Researcher: How can a nanobody grip a site that mixes hydrophobic helix faces with charged side chains and a largely polar tail? The target is a probable chorismate pyruvate-lyase from Alcaligenaceae.

Its sequence is: MTDTHLAQNSWRSEVEPSFSEVEKYWLTRPGALTSGLRQVGDFSIEVLNEYIAYVKEDEASELNLKLNDIVWVREIVMSINAQQAVYARSLTSLEASKTIWKGIRALNTRPLADILYNDPAISRSRFETTKLTPPLSLSQSLRHYLKLPQGEFLARRSTFFQNDMGLMVNEVFLPGFWQALAKHAKTQQINF

The starting nanobody is: QLQLVESGGGLVQAGGSLRLSCTASGSTFAMGWFRQGPGKEREFVASIDILVAKTYYVDSVKGRFTISRDNAKNTLYLQMNSLKSEDTAVYYCAAKETVNGKSKKHWGKGTRVTVSS

A model of the two together, with the target as the first chain:
């Protein structure tokens, strides 16, 4: 695929062939990411912020929104063994946050999965993935909250739909995630 | 409770092939296959550490058996080629999950493979 506008939108609908099998697995694993994170180690959530904002240019199309539409945003960091592992940014239109997706406003430290996977009327888009770099809005949002080394982070996003109202979930794999995975791999018995 | 359902066993001629399947009802961090031949102890055959996408095999099956997984279907496979009479066994799917920070191991009921000459 050739994209003449790479600098403005680097989200891809197919996983890059250069990603390792471990990276491909985590970027595209089905179901709730939290269920996988709990398999790696002790899991916890911290809410960074919840607020109203204008939708960003690189988020609007997937939500069926236009520039300057208003969204409700929830940002969290998920930790494994008390180390920051995954940053998540979830957003939906302000209207949907008060109606179809109102559960997002009441989660506090509960995972978003608690409201997503019990309703057969909810569908999920395919994952898009990226090596997260500026000027993607997700990169700017992430670095507002977290002190991170220079470099790229792998990220995925998908949008859940109910009654044509989207809830986008962005997940960024931080250095602490890969460190926790490496620790897990060192402790695994080859034959069970 | 995590459930594991095996299928794909049967009778096959030596030199033939079979593919075993095992579907898990929930998230796991590792899955694998064990087998128990007549009058023998259960032995390890192959496994995958799902979280890091790493596979392991007992030496006697390397090059003949391939373990793989369909992540969307939560299903583990064992492709068994160039089967020998010594491969005759009940094959058990196994899985590990983390529950409240601790590893918990689960077994399927098994599926029988008979290799005839």
């Amino acid at each position: 695929m050739t994209d003449t506008h790479l600098a403005q939108n680097s989200w891809r609908s197919e996983v890059e062939p250069s990603f390792s099998e471990v990276e491909k697995y985590w970027l595209t694993r089905p179901g709730a990411l939290t269920s996988g994170l709990r398999q790696v180690g002790d899991f916890s959530i911290e809410v960074l912020n919840e607020y109203i904002a204008y939708v960003k240019e690189d988020e609007a199309s997937e939500l069926n929104l236009k520039l300057n539409d208003i969204v409700w945003v929830r940002e969290i960091v998920m930790s494994i063994n008390a180390q920051q592992a995954v940053y998540a940014r979830s957003l939906t239109s302000l209207e949907a946050s008060k109606t179809i997706w109102k559960g997002i406003r009441a989660l506090n430290t509960r995972p978003l999965a608690d409201i997503l996977y019990n309703d057969p009327a909810i569908s999920r888009s395919r994952f898009e993935t990226t090596k997260l770099t500026p000027p993607l809005s997700l990169s700017q949002s992430l670095r507002h909250y977290l002190k991170l080394p220079q470099g790229e982070f792998l990220a995925r996003r998908s949008t859940f739909f109910q009654n044509d109202m989207g809830l986008m979930v962005n997940e960024v794999f931080l250095p602490g995630f890969w460190q926790a995975l490496a620790k897990h791999a060192k402790t695994q018995q080859i034959n069970f | 409770q995590l459930q594991l359902v095996e299928s794909g066993g049967g009778l096959v001629q030596a030199g033939g092939s079979l593919r075993l399947s095992c579907t898990a009802s929930g998230s796991t961090f590792a899955m694998g296959w064990f087998r128990q031949g007549p009058g023998k102890e259960r032995e390890f055959v192959a496994s995958i550490d799902i979280l890091v996408a790493k596979t392991y095999y007992v030496d006697s099956v390397k090059g003949r058996f391939t373990i793989s997984r369909d992540n969307a279907k939560n299903t583990l496979y064992l492709q068994m080629n160039s089967l020998k009479s010594e491969d005759t066994a009940v094959y058990y799917c196994a899985a590990k999950e983390t529950v409240n920070g601790k590893s918990k191991k689960h077994w399927g009921k098994g599926t029988r493979v008979t290799v005839s000459s």

Modeller: The structures and the effects on binding are all computed, not measured. Numbering is sequential along each chain and follows no antibody scheme. Each candidate is built on and compared with the best design so far, called the template.

Researcher: The binder's Phe29 lies against target His184 and Gln188, and its Ala30 against target Phe192. What about Phe29 to Tyr with Ala30 to Leu?

Modeller: Little change is expected, so the template stays. Leu30 still meets target Phe192, while Tyr29 moves to hydrogen-bond with target Arg29 and Ser35. Binder Thr98 loses some contact with target Gln39, so gains and losses may cancel.

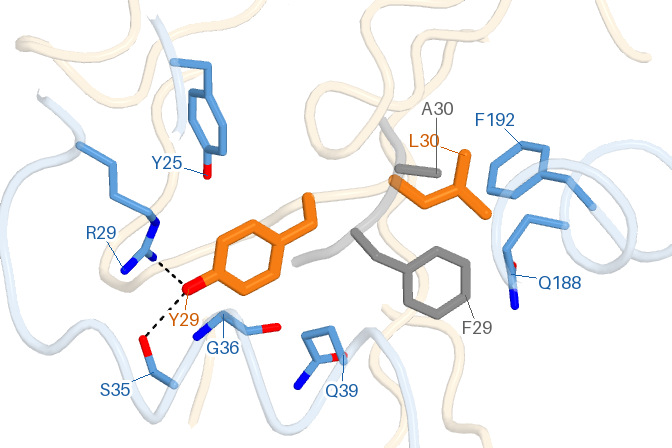
Phe29 to Tyr and Ala30 to Leu, with old side chains gray, new ones orange, and target residues including Arg29, Ser35 and Phe192 blue. These views use one predicted model apiece and draw its polar contacts as dashes; the text follows the consensus of the predictions, so the two can differ.

Researcher: Asp49 hydrogen-bonds to target His184, and Glu97 grazes target Gln39. What of Asp49 to His with Glu97 to Arg?

Modeller: The pair is expected to help and becomes the template. The hydrogen bond goes and both new residues only brush the target, so their contacts do not explain the gain.

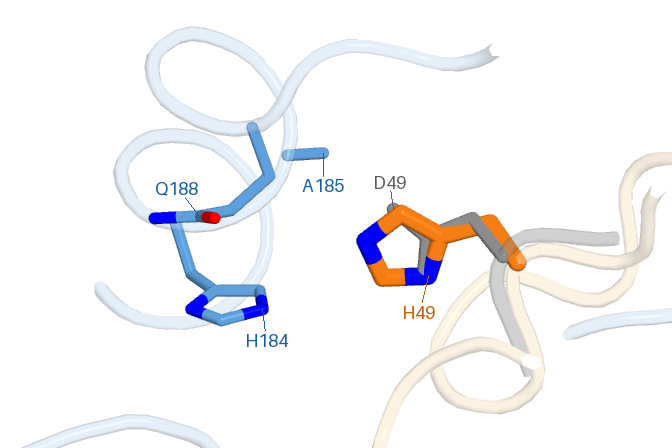
Asp49 to His beside target His184, Ala185 and Gln188.

Researcher: Thr98 rests on target Gln39 and hydrogen-bonds with it. How does Thr98 to Arg fare?

Modeller: It is expected to help and is carried forward. Arg98 keeps its backbone bond to target Gln39, bonds to the backbone of Gly41 and forms a salt bridge with Asp42. Its length and positive charge probably suit this polar edge.

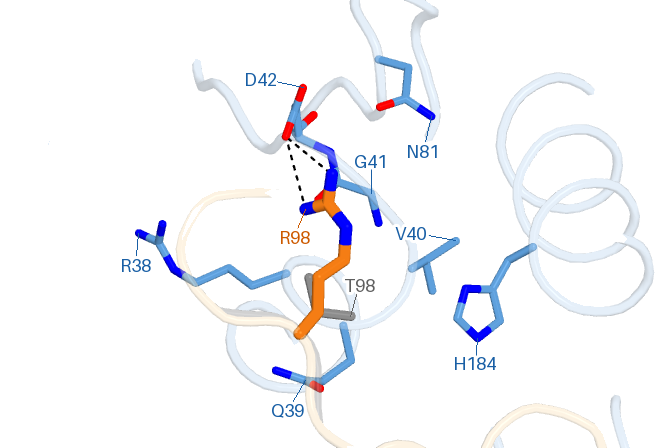
Thr98 to Arg with target Gln39, Gly41 and Asp42.

Researcher: In this template, Ala30 touches target Phe192, His49 target Ile190, and Ala53 target Glu21 and Val22. What about Ala30 to Gln, His49 to Asp and Ala53 to Val?

Modeller: Together they are expected to help, and all enter the template. Gln30 bonds to the backbone of target Gln189, and Val53 meets target Glu21 and Tyr25. Target His184 now bonds with both the restored Asp49 and binder Arg98, which shifts away from target Gly41 and Asp42. No single mutation can take the credit.

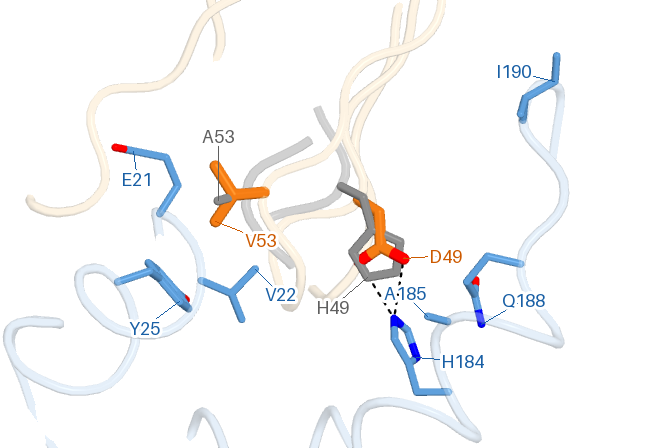
His49 to Asp and Ala53 to Val near target Glu21, Tyr25 and His184.

Researcher: Leu51 sits among target Trp26, Gln39, Val40 and His184, its backbone bonded to Trp26. Gly101 skims target Asp42. What happens with Leu51 to Ile and Gly101 to Ile?

Modeller: This is expected to hurt greatly, and the template stands. No reliable binding arrangement emerges, so there are no contacts to read. Isoleucine branches closer to the backbone than leucine and may fit the pocket poorly, or the loop may need glycine's flexibility.

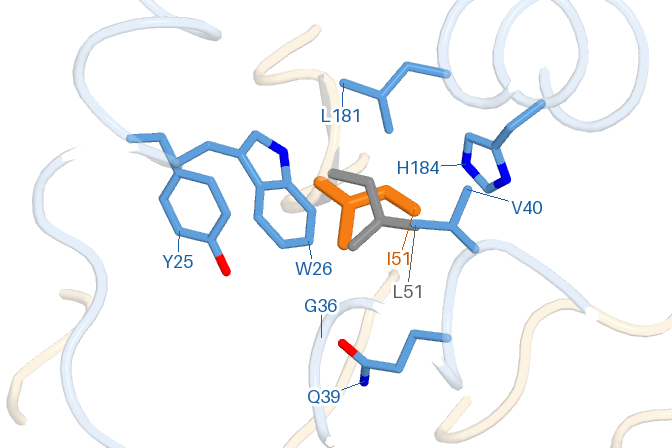
Leu51 to Ile among target Trp26, Gln39, Val40 and His184.

Researcher: Tyr56 leans on target Ile190. And Tyr56 to Val?

Modeller: Predicted binding is about the same, so Tyr56 stays. Valine still reaches Ile190, suggesting that the ring is dispensable.

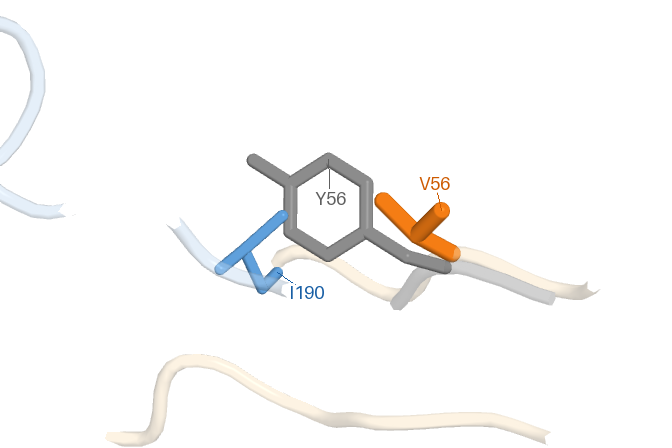
Tyr56 to Val beside target Ile190.

Researcher: Gln30 bonds to target Gln189 and touches Phe192, which binder Gly32 just reaches. What about Gln30 to Asp with Gly32 to Leu?

Modeller: They are expected to hurt badly and are dropped. Asp30 bonds to target Gln188 instead, and Leu32 finds no stable partner. A charge may be unwelcome by the target's terminal ring, or leucine may crowd the space that glycine leaves.

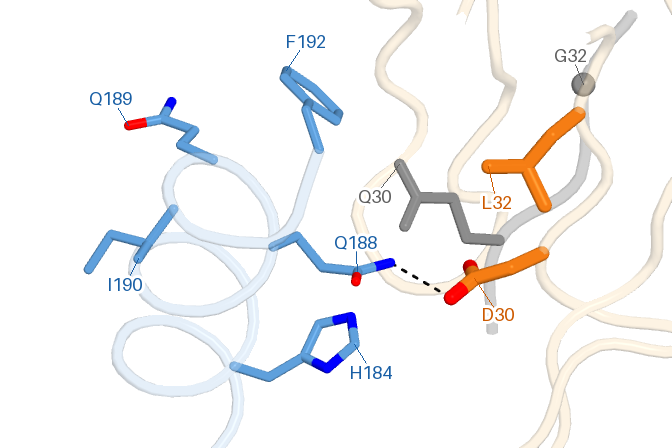
Gln30 to Asp and Gly32 to Leu near target Gln188, Gln189 and Phe192.

Researcher: Ser103 has no lasting contact with the target. What does Ser103 to Ile do?

Modeller: No real difference is predicted, and the template holds. Isoleucine makes no lasting contact either, which probably explains why.

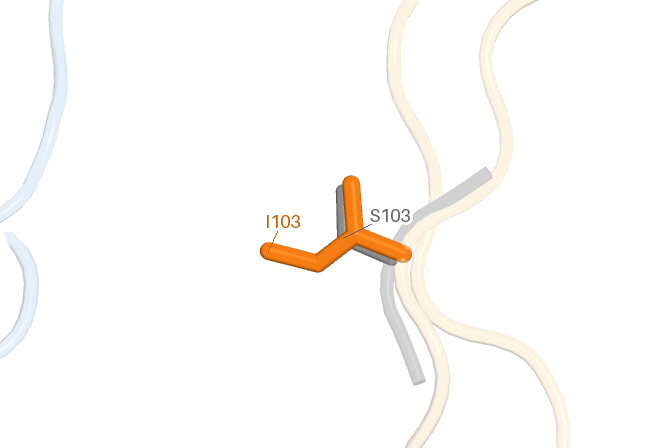
Ser103 to Ile, with no target residue near enough to show.

Researcher: Returning to Gln30, against target Gln189 and Phe192, what about Gln30 to Leu?

Modeller: The expected effect is neutral, so Gln30 remains. Leucine keeps the contact with Phe192 but loses the hydrogen bond, which therefore seems optional.

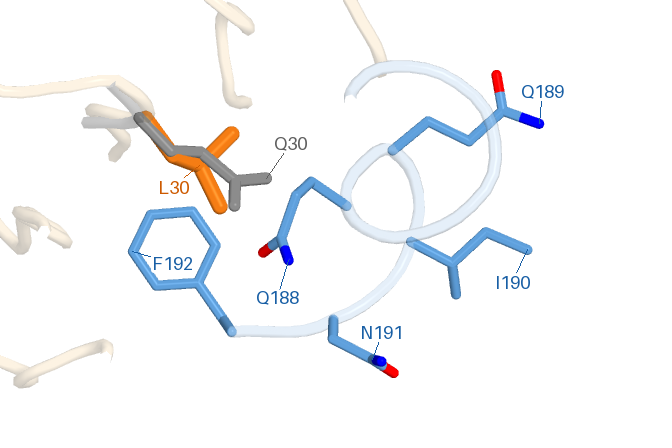
Gln30 to Leu beside target Gln189 and Phe192.

Researcher: Ile50 touches target Tyr25, Tyr56 touches target Ile190, and Arg97 grazes target Gln39. What of Ile50 to Val, Tyr56 to Arg and Arg97 to Lys?

Modeller: Modelled binding hardly moves, and none is kept. Val50 and Lys97 preserve the old contacts. Arg56 lets go of the target, suggesting that this position contributes little.

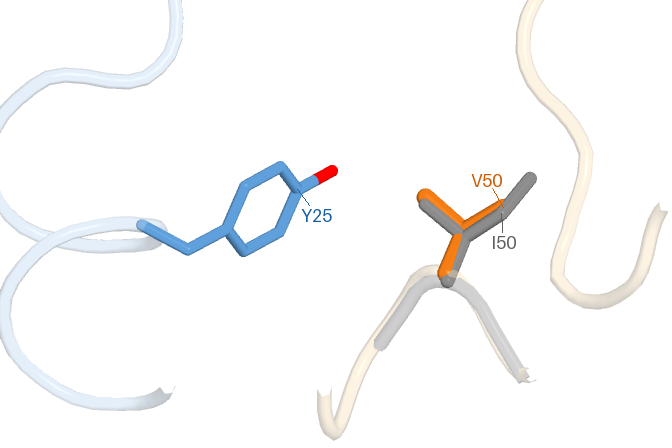
Ile50 to Val against target Tyr25.

Researcher: Lys105 lies along target Phe192 and bonds to its backbone. How about Lys105 to Ile?

Modeller: It is expected neither to help nor to hurt, so lysine stays. Isoleucine loses the bond but still covers Phe192, so nonpolar contact may be enough here.

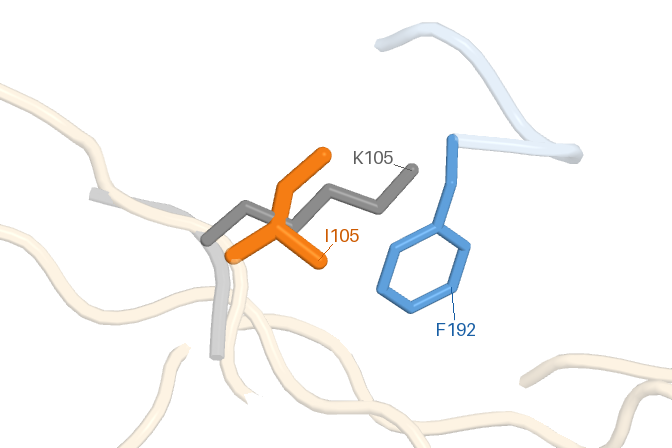
Lys105 to Ile beside target Phe192.

Researcher: Leu51 occupies the pocket by target Trp26, Arg97 brushes target Gln39, and Arg98 bonds to target Gln39 and His184. What about Leu51 to Ala, Arg97 to Tyr and Arg98 to Ser?

Modeller: That candidate is expected to hurt severely and is set aside. Tyr97 rests on Gln39, but Ala51 keeps only its backbone bond, and Ser98 scarcely reaches target Arg38 and Gln39. An emptied pocket and lost hydrogen bonds are both plausible causes.

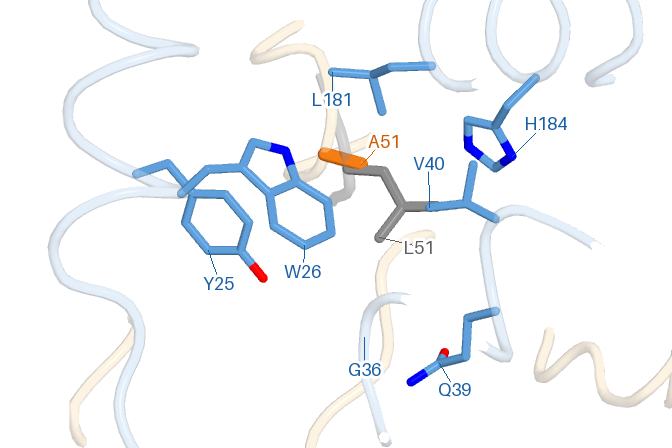
Leu51 to Ala among target Trp26, Val40 and His184.

Researcher: Ile50 meets target Tyr25, Leu51 fills that pocket, and Ala94 touches target Phe192. What follows from Ile50 to Val, Leu51 to Asp and Ala94 to Leu?

Modeller: These are expected to hurt a great deal, leaving the template unchanged. Val50 and Leu94 keep their partners. Asp51 loses target Gln39 and Val40 and bonds to target His184, while binder Asp49 loses its own bond there. Burying a charge is a likely cost, though Leu94 could also crowd the tail.

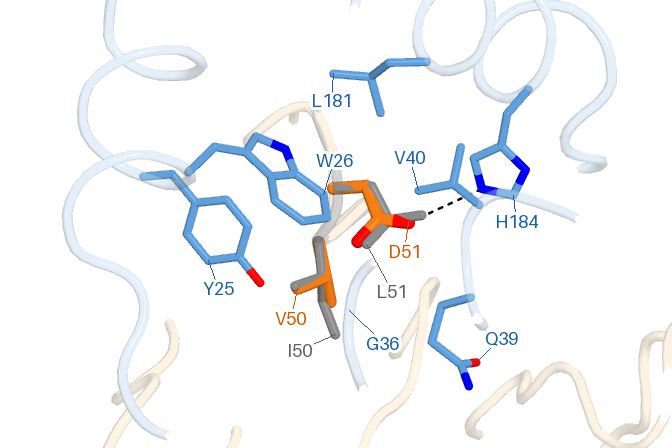
Leu51 to Asp and Ile50 to Val near target Tyr25, Trp26 and His184.

Researcher: Ser27 bonds to target Ser35, Leu51 contacts target Val40 and the rest of the pocket, and Lys96 flanks target Phe192. What about Ser27 to Leu, Leu51 to Met and Lys96 to Trp?

Modeller: The set is expected to hurt sharply and is not kept. Leu27 loses the hydrogen bond and Met51 misses Val40, while Trp96 still meets Phe192. Either loss could matter, as could tryptophan's bulk.

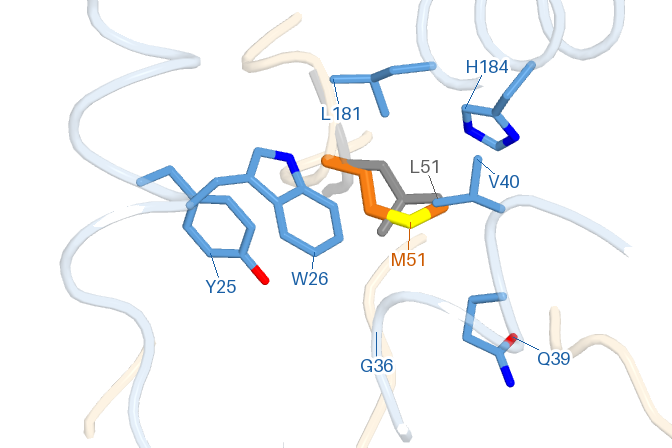
Leu51 to Met with target Trp26, Gln39 and Val40.

Researcher: Thr28 skims target Gln39, Ser47 bonds to target Ile190's backbone and touches Phe192, and Arg98 bonds to target Gln39 and His184. What of Thr28 to Arg, Ser47 to Leu and Arg98 to Asn?

Modeller: They are expected to hurt heavily, so the template remains. Arg28 has no steady partner, Leu47 loses the backbone bond, and Asn98 bonds to target Arg38 and Gln39 but not His184. Binder Gln30 also releases the tail, so a disturbed fit there may contribute.

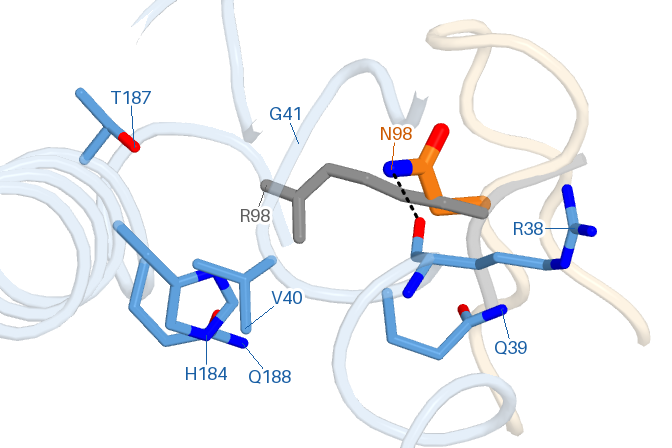
Arg98 to Asn near target Arg38, Gln39 and His184.

Researcher: With Ser47 against target Ile190 and Phe192, what does Ser47 to Asn do alone?

Modeller: Essentially no change is expected, and serine stays. Asn47 keeps Phe192 without bonding to Ile190, so losing that bond is unlikely to explain the previous result by itself.

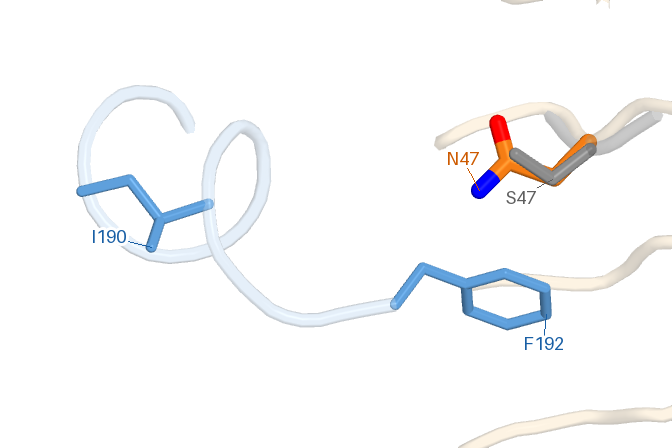
Ser47 to Asn beside target Ile190 and Phe192.

Researcher: Thr28 lightly touches target Gln39, and Lys96 lies on target Phe192. And Thr28 to Ala with Lys96 to Arg?

Modeller: The prediction is level with the template, which stays. Contacts are unchanged, probably because arginine offers the ring a long side chain much as lysine does.

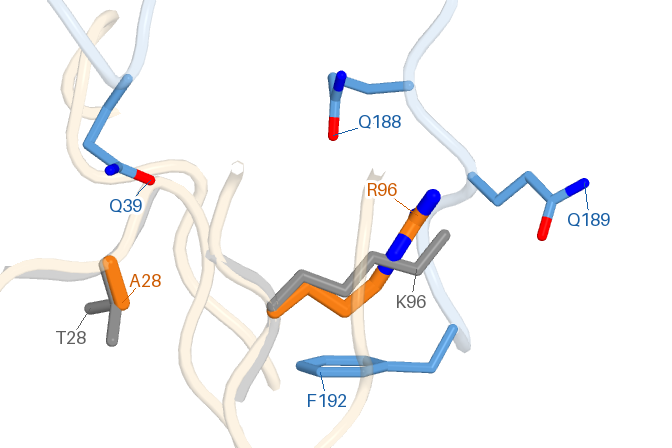
Lys96 to Arg and Thr28 to Ala with target Gln39 and Phe192.

Researcher: Thr28 and Ala95 only graze target Gln39 and Phe192, respectively. What about Thr28 to Ser with Ala95 to Gln?

Modeller: This pair is expected to hurt and is not adopted. Ser28 loses steady contact, Gln95 still only grazes Phe192, and binder Phe29 leaves target His184 and Gln188. Glutamine may displace the neighbouring loop, but a similar shift with Tyr29 carries no predicted cost, so the cause is uncertain.

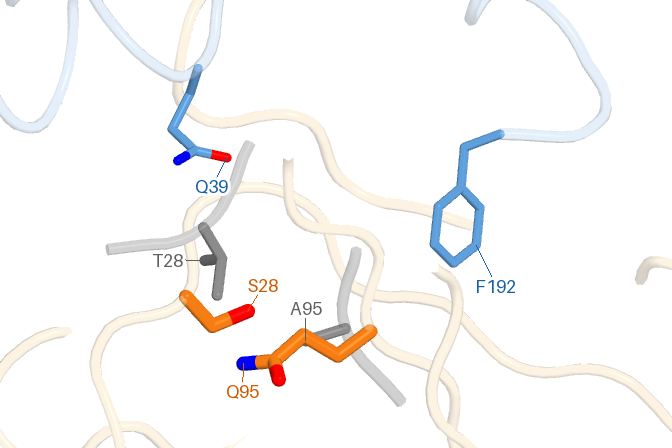
Ala95 to Gln and Thr28 to Ser with target Gln39 and Phe192.

Researcher: Which design comes out best overall?

Modeller: It is the template carrying Ala30 to Gln, Ala53 to Val, Glu97 to Arg and Thr98 to Arg, with Asp49 restored. It is predicted to bind far better than the start, with a confidently modelled interface.

Its sequence is: QLQLVESGGGLVQAGGSLRLSCTASGSTFQMGWFRQGPGKEREFVASIDILVVKTYYVDSVKGRFTISRDNAKNTLYLQMNSLKSEDTAVYYCAAKRRVNGKSKKHWGKGTRVTVSS

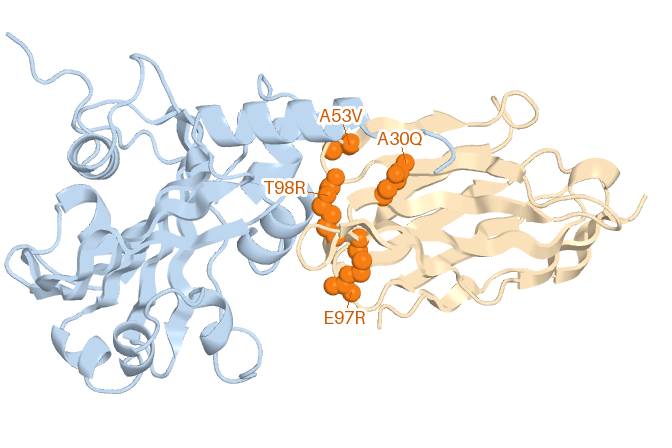
The final complex, with the target pale blue, the binder pale orange, and side chains that differ from the start as orange spheres.

Researcher: What does this target want from a binder?

Modeller: The predictions favor leucine at binder position 51, among target Trp26, Gln39, Val40 and His184. Every candidate replacing it fares far worse, although each carries other mutations too. They also favor a long hydrogen-bond donor at 98, where arginine reaches target Gln39 and His184 and is the only mutation expected to help when made alone. The best design adds Asp49 against target His184, Ser27 against target Ser35, and aliphatic side chains at 50 and 53 against target Tyr25.

Around target Phe192, they favor nonpolar contact from binder positions 30, 34, 47, 94, 96 and 105, while individual hydrogen bonds to the tail appear dispensable. Binder positions 56 and 103 tolerate the changes tried. With the caution that the evidence comes from combined mutations, the predictions argue against shrinking, reshaping or charging Leu51, shortening Arg98, placing an acid at 30, or adding bulk at the binder's small Gly32, Ala94 and Ala95.